The site on SufE, a bacterial Fe-S metabolism protein, posed a problem of mixed chemistry. Its helices displayed several carboxylates, with lysines nearby and a small nonpolar patch of leucine and phenylalanine. Covering such a surface means displacing water from charged groups, which is costly unless they find new partners.

Target sequence: MNKLEEIIETFQDLDNESRLQLLIDFAEKLPPIPEAYCTLVQKQAHRVHECQTSVSLWVNVVNGKVQIYADVPRESPTVRGFIALLIKAFTGASPIEIDKAPTDILNRTGLASSLGMMRLQGLSAVYRRIKDETRRASFLNSRN

Starting minibinder, 70 residues: QPPTEADVVALLRRLVLADPDDIDEARRLFDRAEAAARRVPISRSTRRLLRRQRRQLRRRERRARRRRRR

Predicted complex (target, then binder):
Amino acid sequence: MNKLEEIIETFQDLDNESRLQLLIDFAEKLPPIPEAYCTLVQKQAHRVHECQTSVSLWVNVVNGKVQIYADVPRESPTVRGFIALLIKAFTGASPIEIDKAPTDILNRTGLASSLGMMRLQGLSAVYRRIKDETRRASFLNSRN
Amino acid sequence: QPPTEADVVALLRRLVLADPDDIDEARRLFDRAEAAARRVPISRSTRRLLRRQRRQLRRRERRARRRRRR
């Protein structure tokens, strides 16, 4: 929660040009996916179908902390950047922190005014998928 | 060579991208940005970003001290 709030505050202080530049900087920091996830079978099984960009997403809960990987095309830097931002914000967060995170972060960051409608819809779907997969992974862990 | 406003902004962007748990690196990046900012005129937006990052860094430092005491 603290990490996401600090990132949102920082974006709010920027103008639109600077927001897009910072997003591109985040894209350069997107961690690579583990080799086991690199197959077409894995990427298709984890595809976020609501997103026009070819995004594949892996969400795990390890020792009560969320771990996220994403595969995003390099030719889509704003999508890559937003997903890298989410990964940095949520790394090490508990599932309950992610569940309580606000749903309107594209508006709160000011990015909604800088991105096209299709991109906003796709990114919102990715964000919702992270929340849903976190809840599912947390439920499975609590049954053990 | 003297710093530019772009240099101040680049350091602050690096700070935003740094590992939020690596407080020592965050302090080093912020101190460099602040030092550069004293040597060049910066816009109101850059000064606002500098103030924001100072506040966030101080918050992180306070939390780290409290965790060590517990």
């Amino acid at each position: 929660m603290n990490k996401l709030e600090e990132i949102i505050e920082t974006f709010q202080d920027l103008d639109n040009e600077s927001r897009l530049q910072l997003l591109i900087d985040f894209a350069e920091k997107l961690p690579p996916i583990p080799e086991a996830y690199c197959t077409l079978v894995q990427k298709q099984a984890h595809r976020v179908h609501e997103c026009q960009t070819s995004v594949s997403l892996w969400v795990n809960v390890v020792n009560g902390k969320v771990q996220i990987y994403a595969d995003v095309p390099r030719e889509s830097p704003t999508v890559r950047g937003f997903i890298a931002l989410l990964i940095k914000a949520f790394t090490g967060a508990s599932p309950i922190e992610i569940d309580k995170a606000p749903t309107d972060i594209l508006n709160r960051t000011g990015l909604a005014s800088s991105l096209g409608m299709m991109r906003l819809q796709g990114l919102s779907a990715v964000y919702r998928r992270i929340k849903d997969e976190t809840r599912r992974a947390s439920f499975l862990n609590s049954r053990n | 060579q003297p710093p530019t406003e772009a240099d101040v902004v680049a350091l602050l962007r690096r700070l935003v991208l740094a590992d939020p748990d690596d407080i020592d690196e965050a302090r080093r990046l912020f101190d460099r940005a602040e030092a550069a900012a004293r040597r060049v005129p910066i816009s109101r937006s850059t000064r606002r970003l500098l103030r924001r990052q100072r506040r966030q860094l101080r918050r992180r430092e306070r939390r780290a001290r409290r965790r060590r005491r517990r």

All structures and outcomes described here were computed, and none was measured in an experiment.

In the starting model, Val16 and Leu17 of the binder's first helix lay against SufE Phe26, while binder Arg13 paired with SufE Asp25. The following loop met SufE Lys3, and the arginine-rich third helix ran along SufE Glu6, Glu9, Thr10 and Asp13. Each trial altered the working design, the best one found up to that point. Below, target residues carry the label SufE, and all others belong to the binder.

## Trial 1: Positions 13 and 17

The substitutions p.Arg13Tyr and p.Leu17Gln together underperformed severely in silico. Arg13 had formed a salt bridge with SufE Asp25, and Leu17 had rested on SufE Asp25 and Phe26. The variant could not be placed reliably on the target, so its contacts were unknown. Either the lost charge or the polar amide facing an aromatic ring could have been responsible.

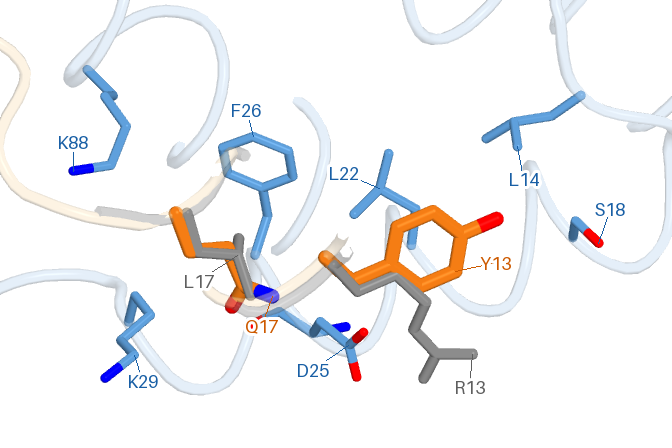
The substitutions p.Arg13Tyr and p.Leu17Gln are overlaid on the earlier pose, with old side chains in gray, new ones in orange and SufE residues, including Asp25 and Phe26, in blue. Only one of the repeated predictions is pictured each time, with dashes for its possible hydrogen bonds; the text follows the consensus of the predictions, so the two can differ.

## Trial 2: Valine at 13

On its own, p.Arg13Val was predicted to bind far worse. Arginine had lain along SufE Gln21 and paired with SufE Asp25, whereas the valine variant yielded no trustworthy complex. A short, neutral side chain presumably could supply neither the reach nor the charge.

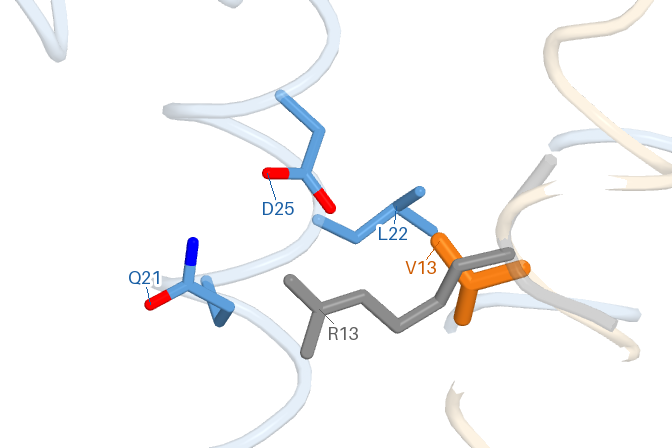
The site of p.Arg13Val is shown with SufE Gln21, Leu22 and Asp25.

## Trial 3: Positions 17 and 56

Combining p.Leu17Trp with p.Gln56Asn gave a design that underperformed greatly in silico. No dependable binding geometry emerged. The indole may have been too bulky for leucine's place beside SufE Phe26. In the third helix, asparagine may have been too short to keep glutamine's hydrogen bonds to SufE Glu9 and the backbone of SufE Glu6. The two effects could not be separated.

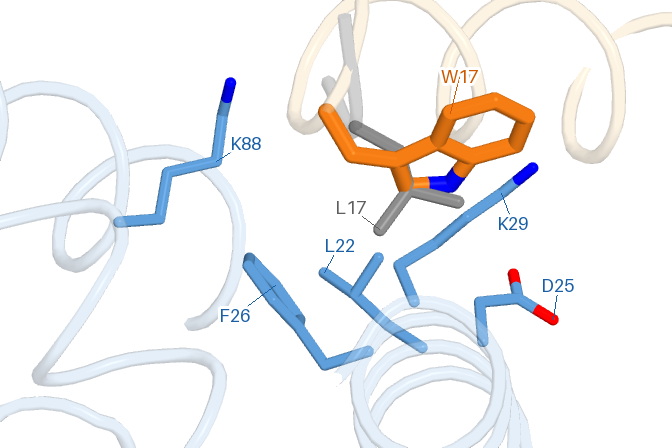
The substitution p.Leu17Trp appears near SufE Asp25, Phe26 and Lys29.

## Trial 4: Positions 17 and 48

With p.Leu17Val and p.Arg48Val, the variant outperformed the starting design in silico. Val17 kept leucine's contacts, including a backbone hydrogen bond to SufE Lys88, and also met SufE Lys29. In the third helix, Val48 still touched SufE Asp13 but lacked arginine's hydrogen bond to that residue's backbone. Arg13 gained packing against SufE Asp25. A closer fit of the first helix was plausible, although neither substitution was tested alone. Both entered the working design.

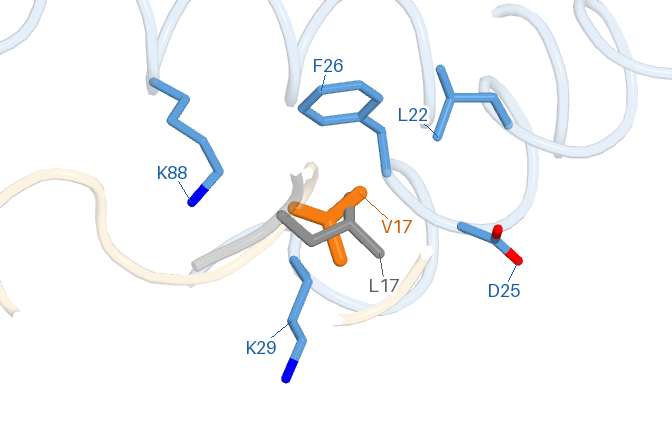
SufE Asp25, Phe26, Lys29 and Lys88 are drawn around p.Leu17Val.

## Trial 5: Positions 20 and 56

The pair p.Pro20Gln and p.Gln56Gly was predicted to bind worse than the new working design. In the loop, Pro20 had nestled against SufE Lys3 and Lys88, which glutamine only grazed. Gly56 kept no lasting hold on SufE Glu6, Glu9 or Thr10, and the salt bridge from Asp21 to SufE Lys3 also disappeared. Losses at either position, or glycine's low helix propensity, could explain the decline.

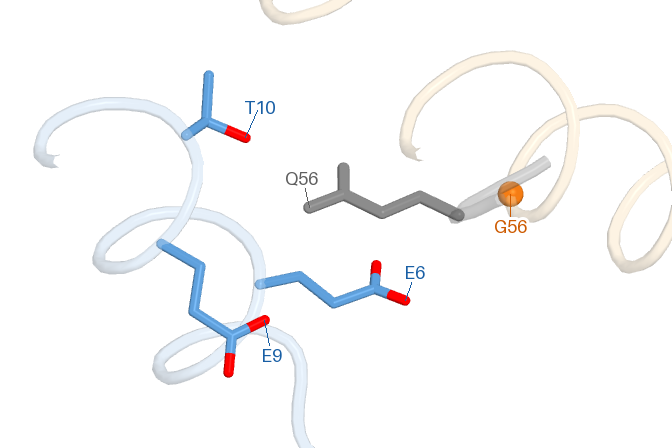
The substitution p.Gln56Gly is shown opposite SufE Glu6, Glu9 and Thr10.

## Trial 6: Alanine at 17

Predicted binding became far worse with p.Val17Ala. Alanine still touched SufE Asp25 and Phe26, but lost the contact with SufE Lys29 and the backbone hydrogen bond to SufE Lys88. Asp21 also parted from SufE Lys3. Valine's two methyl branches probably filled space that helped seat the end of the helix and the adjoining loop.

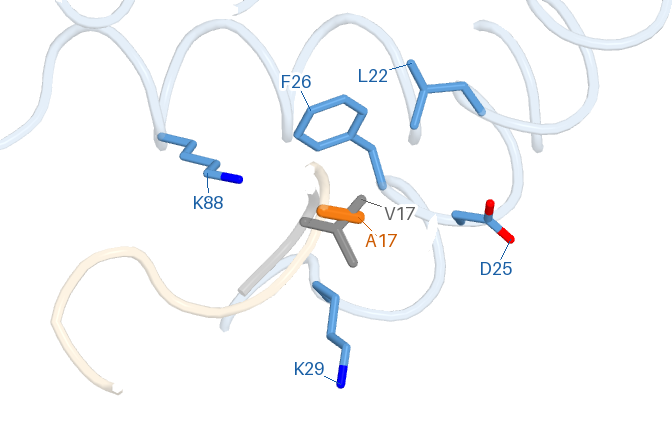
The site of p.Val17Ala is seen with SufE Asp25, Phe26, Lys29 and Lys88.

## Trial 7: Positions 19 and 53

A variant carrying p.Asp19Ser and p.Gln53Leu underperformed in silico. Loop residue Asp19 had only brushed SufE Lys88, and serine made no persistent contact. Gln53 had hydrogen-bonded to SufE Thr10, which a leucine side chain cannot do. Salt bridges from Asp21 and Arg59 were lost too. Fewer polar pairings offered a likely explanation, without singling out either substitution.

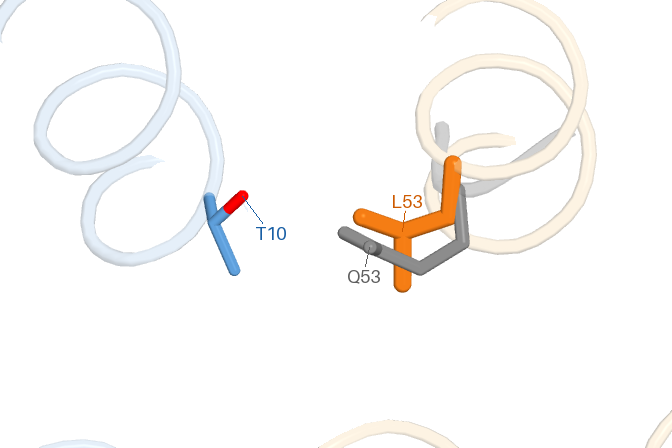
The substitution p.Gln53Leu is drawn beside SufE Thr10.

## Trial 8: Positions 19 and 52

Together, p.Asp19Asn and p.Arg52Leu were predicted to bind far worse. Arg52 had bridged SufE Glu9 and Asp13 from the third helix, and the variant had no credible placement on the target. Withdrawing a cation from those carboxylates seemed more serious than neutralizing the peripheral Asp19, but the trial did not isolate it.

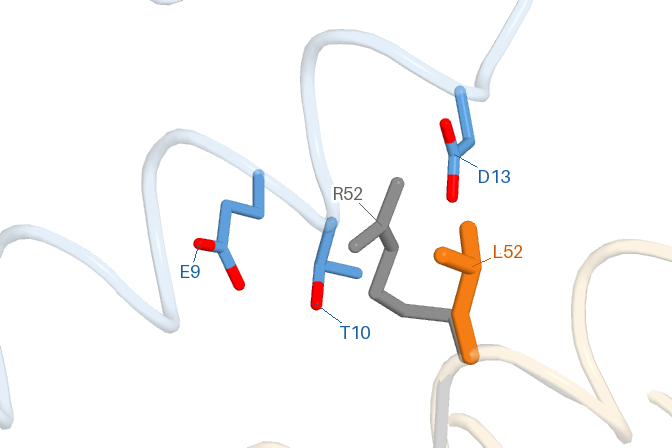
The substitution p.Arg52Leu is superimposed on the earlier pose near SufE Glu9, Thr10 and Asp13.

## Trial 9: Asparagine at 60

The single substitution p.Arg60Asn underperformed the working design in silico. Arg60, in the third helix, had formed a salt bridge with SufE Glu6, while the shorter, neutral asparagine found no stable partner. Pro20 also lost contact with SufE Lys3 and Lys88, suggesting that the bridge had helped position the binder more broadly.

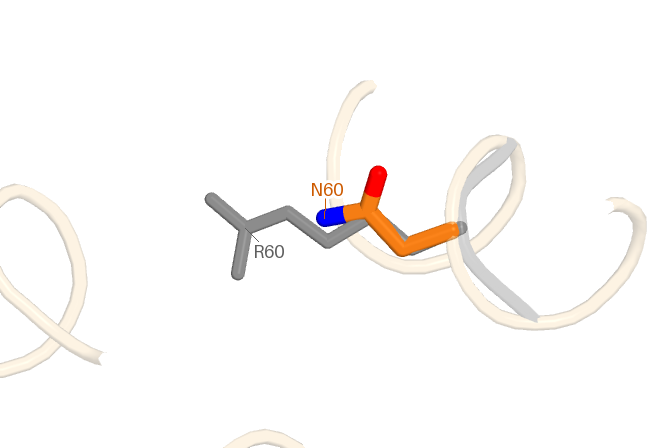
The site of p.Arg60Asn is shown with the earlier binder overlaid on the new pose.

## Trial 10: Glutamate at 60

The charge reversal p.Arg60Glu was predicted to bind worse. The bridge to SufE Glu6 again vanished, with no steady contact from glutamate in its place, and Pro20 and Asp21 lost their contacts with the target's lysines. Since both an amide and an acid fell short, the missing arginine was a simpler explanation than repulsion alone.

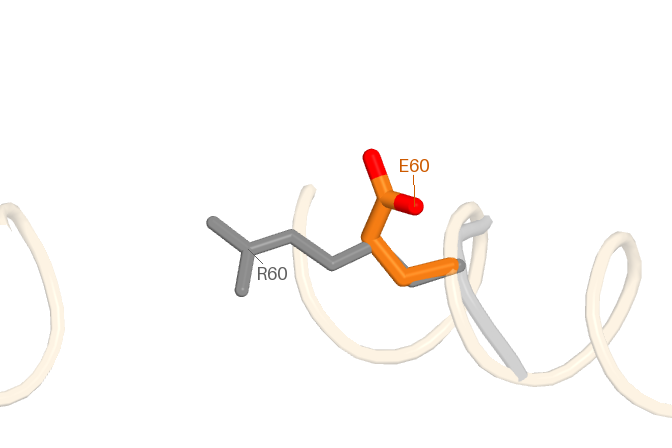
The substitution p.Arg60Glu appears with the earlier binder fitted onto the new pose.

## Trial 11: Aspartate at 20

The loop substitution p.Pro20Asp outperformed the working design in silico. Where proline had merely rested against SufE Lys3 and Lys88, aspartate formed salt bridges with both. Asp21 gave up its own bridge to SufE Lys3, and the backbone hydrogen bond to SufE Lys88 passed from Val17 to Ala18. A carboxylate between the lysines apparently offered a charge match that proline and glutamine lacked. Asp20 was carried forward.

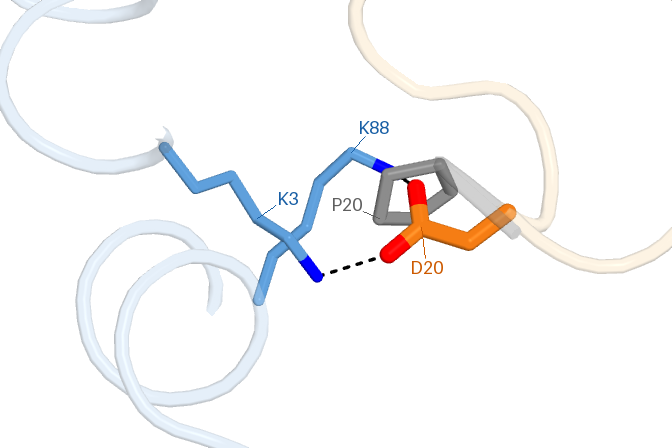
SufE Lys3 and Lys88 are shown beside p.Pro20Asp.

## Trial 12: Lysine at 13

With p.Arg13Lys, the design was predicted to bind far worse. Arginine had lain against SufE Gln21 and Leu22 while pairing with SufE Asp25. Lysine touched SufE Ser18 and Leu22 and formed no salt bridge. Positive charge alone thus seemed insufficient, perhaps because the pairing required the longer reach and planar hydrogen-bonding group of arginine.

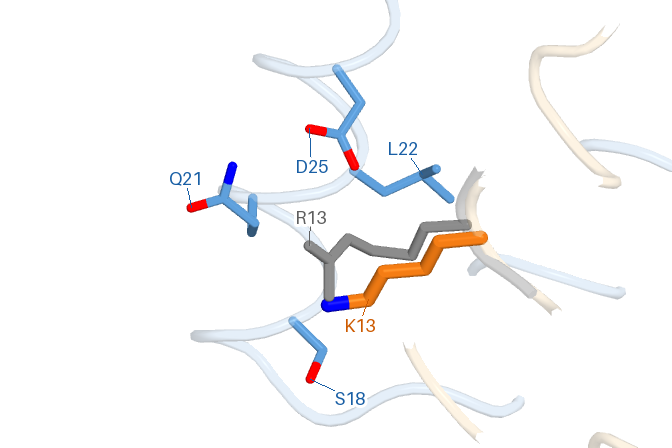
The substitution p.Arg13Lys is drawn with SufE Ser18, Gln21, Leu22 and Asp25.

## Trial 13: Glutamate at 59

The charge reversal p.Arg59Glu left predicted binding about the same, and it was not adopted. Arg59, initially paired with SufE Glu9, by now bridged to SufE Glu6, and glutamate made no lasting contact. The contacts did not explain why this salt bridge was dispensable when that of Arg60 had seemed to matter.

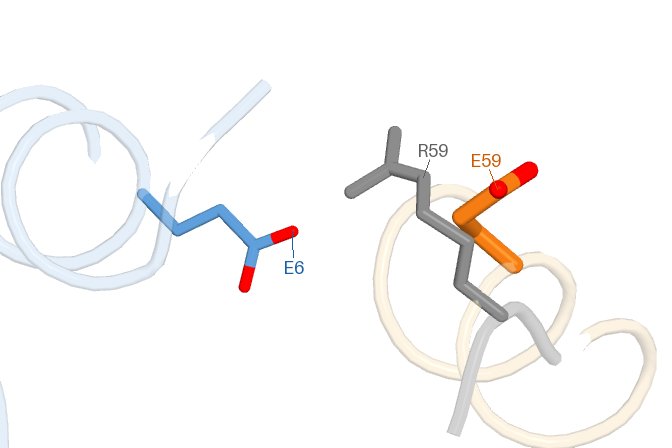
The site of p.Arg59Glu is shown with SufE Glu6.

## Trial 14: Glutamate at 13

In silico, p.Arg13Glu underperformed by a wide margin. No reliable complex was obtained once the partner of SufE Asp25 had itself become an acid. Repulsion may have contributed, but the results with valine and lysine suggested that losing arginine was damaging enough.

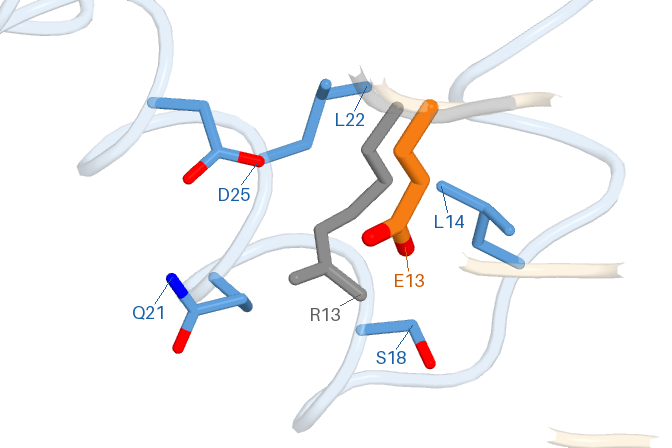
The substitution p.Arg13Glu appears near SufE Gln21, Leu22 and Asp25.

## Trial 15: Positions 45 and 56

The third-helix substitutions p.Ser45Gly and p.Gln56Arg were together predicted to bind better. Position 45 only skimmed SufE Asp13, before and after. Arg56 preserved glutamine's packing against SufE Glu6 and the hydrogen bond to its backbone, while adding a salt bridge to SufE Glu9 and a hydrogen bond to SufE Thr10. A long cationic donor plausibly suited this acidic stretch, although a contribution from Gly45 could not be excluded. Both joined the working design.

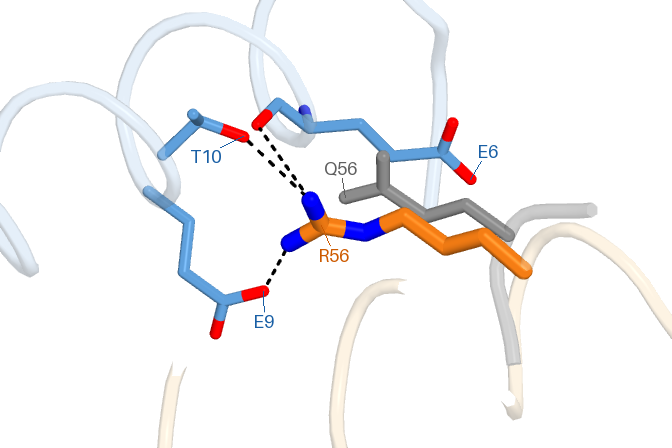
SufE Glu6, Glu9 and Thr10 are drawn alongside p.Gln56Arg.

## Trial 16: Positions 9 and 48

The combination of p.Val9Ile and p.Val48Arg roughly matched the working design in silico and was not kept. In the first helix, isoleucine remained as marginal to SufE Leu14 and Ser18 as valine had been. Arg48 turned a glancing contact with SufE Asp13 into a salt bridge, and Arg56 gained one with SufE Glu6. However, Leu49 and Arg52 lost packing against SufE Asp13, and Gln53 lost its hydrogen bond, so gains and losses may have cancelled.

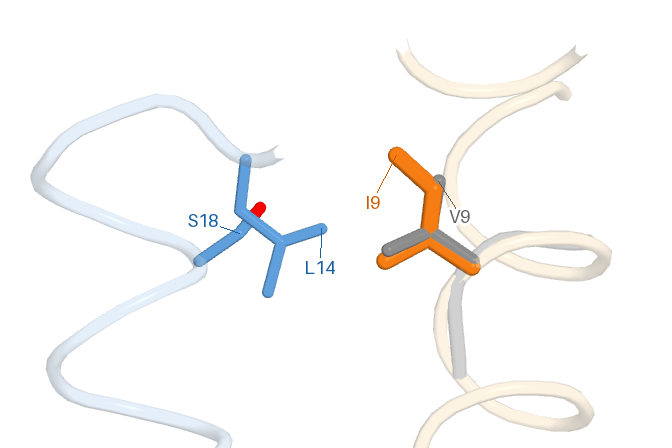
The substitution p.Val9Ile is shown near SufE Leu14 and Ser18.

## Trial 17: Arginine at 48

Taken alone, p.Val48Arg made no appreciable difference to predicted binding, so Val48 stayed. Arginine again paired with SufE Asp13, which valine had scarcely reached, and Leu49 gained contact with SufE Thr10. The new bridge may have added little because Arg52 already engaged the same carboxylate.

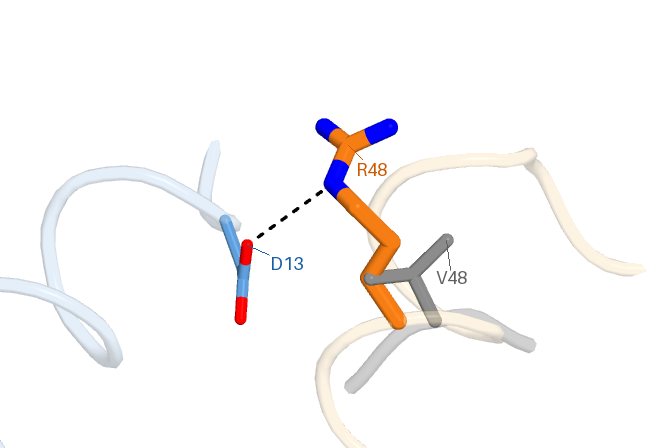
The substitution p.Val48Arg is drawn beside SufE Asp13.

## The resulting design

The best design overall came from trial 15 and carried p.Leu17Val, p.Pro20Asp, p.Ser45Gly, p.Arg48Val and p.Gln56Arg. It was predicted to bind far better than the starting design, and its interface was modelled with confidence.

Final sequence: QPPTEADVVALLRRLVVADDDDIDEARRLFDRAEAAARRVPISRGTRVLLRRQRRRLRRRERRARRRRRR

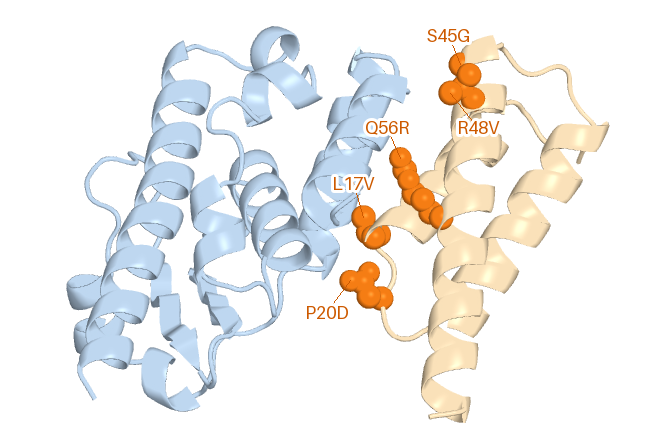
The final complex is shown with SufE in pale blue, the binder in pale orange and the side chains changed from the start as orange spheres.

On the first helix, the predictions favored arginine specifically at position 13, paired with SufE Asp25. Beside it, compact nonpolar side chains covered the hydrophobic patch: Val16, which was never varied, lay on SufE Leu22 and Phe26, and Val17 on SufE Phe26 and Lys29. In the loop, they favored aspartate at position 20, between SufE Lys3 and Lys88.

On the third helix, the favored designs met SufE Glu6, Glu9, Thr10 and Asp13 with long hydrogen-bond donors at Arg52, Gln53 and Arg56, although that evidence came from paired substitutions. Arginine was also preferred at position 60 when tested, even though it was not among the final contacts. Positions 48 and 59 were tolerant, so a modelled salt bridge did not by itself signal an improvement. The changes to avoid, according to the predictions, were replacing Arg13 even with lysine, shrinking position 17 to alanine and probably making it bulky or polar, and shortening or neutralizing the central donors that faced the target's acidic stretch.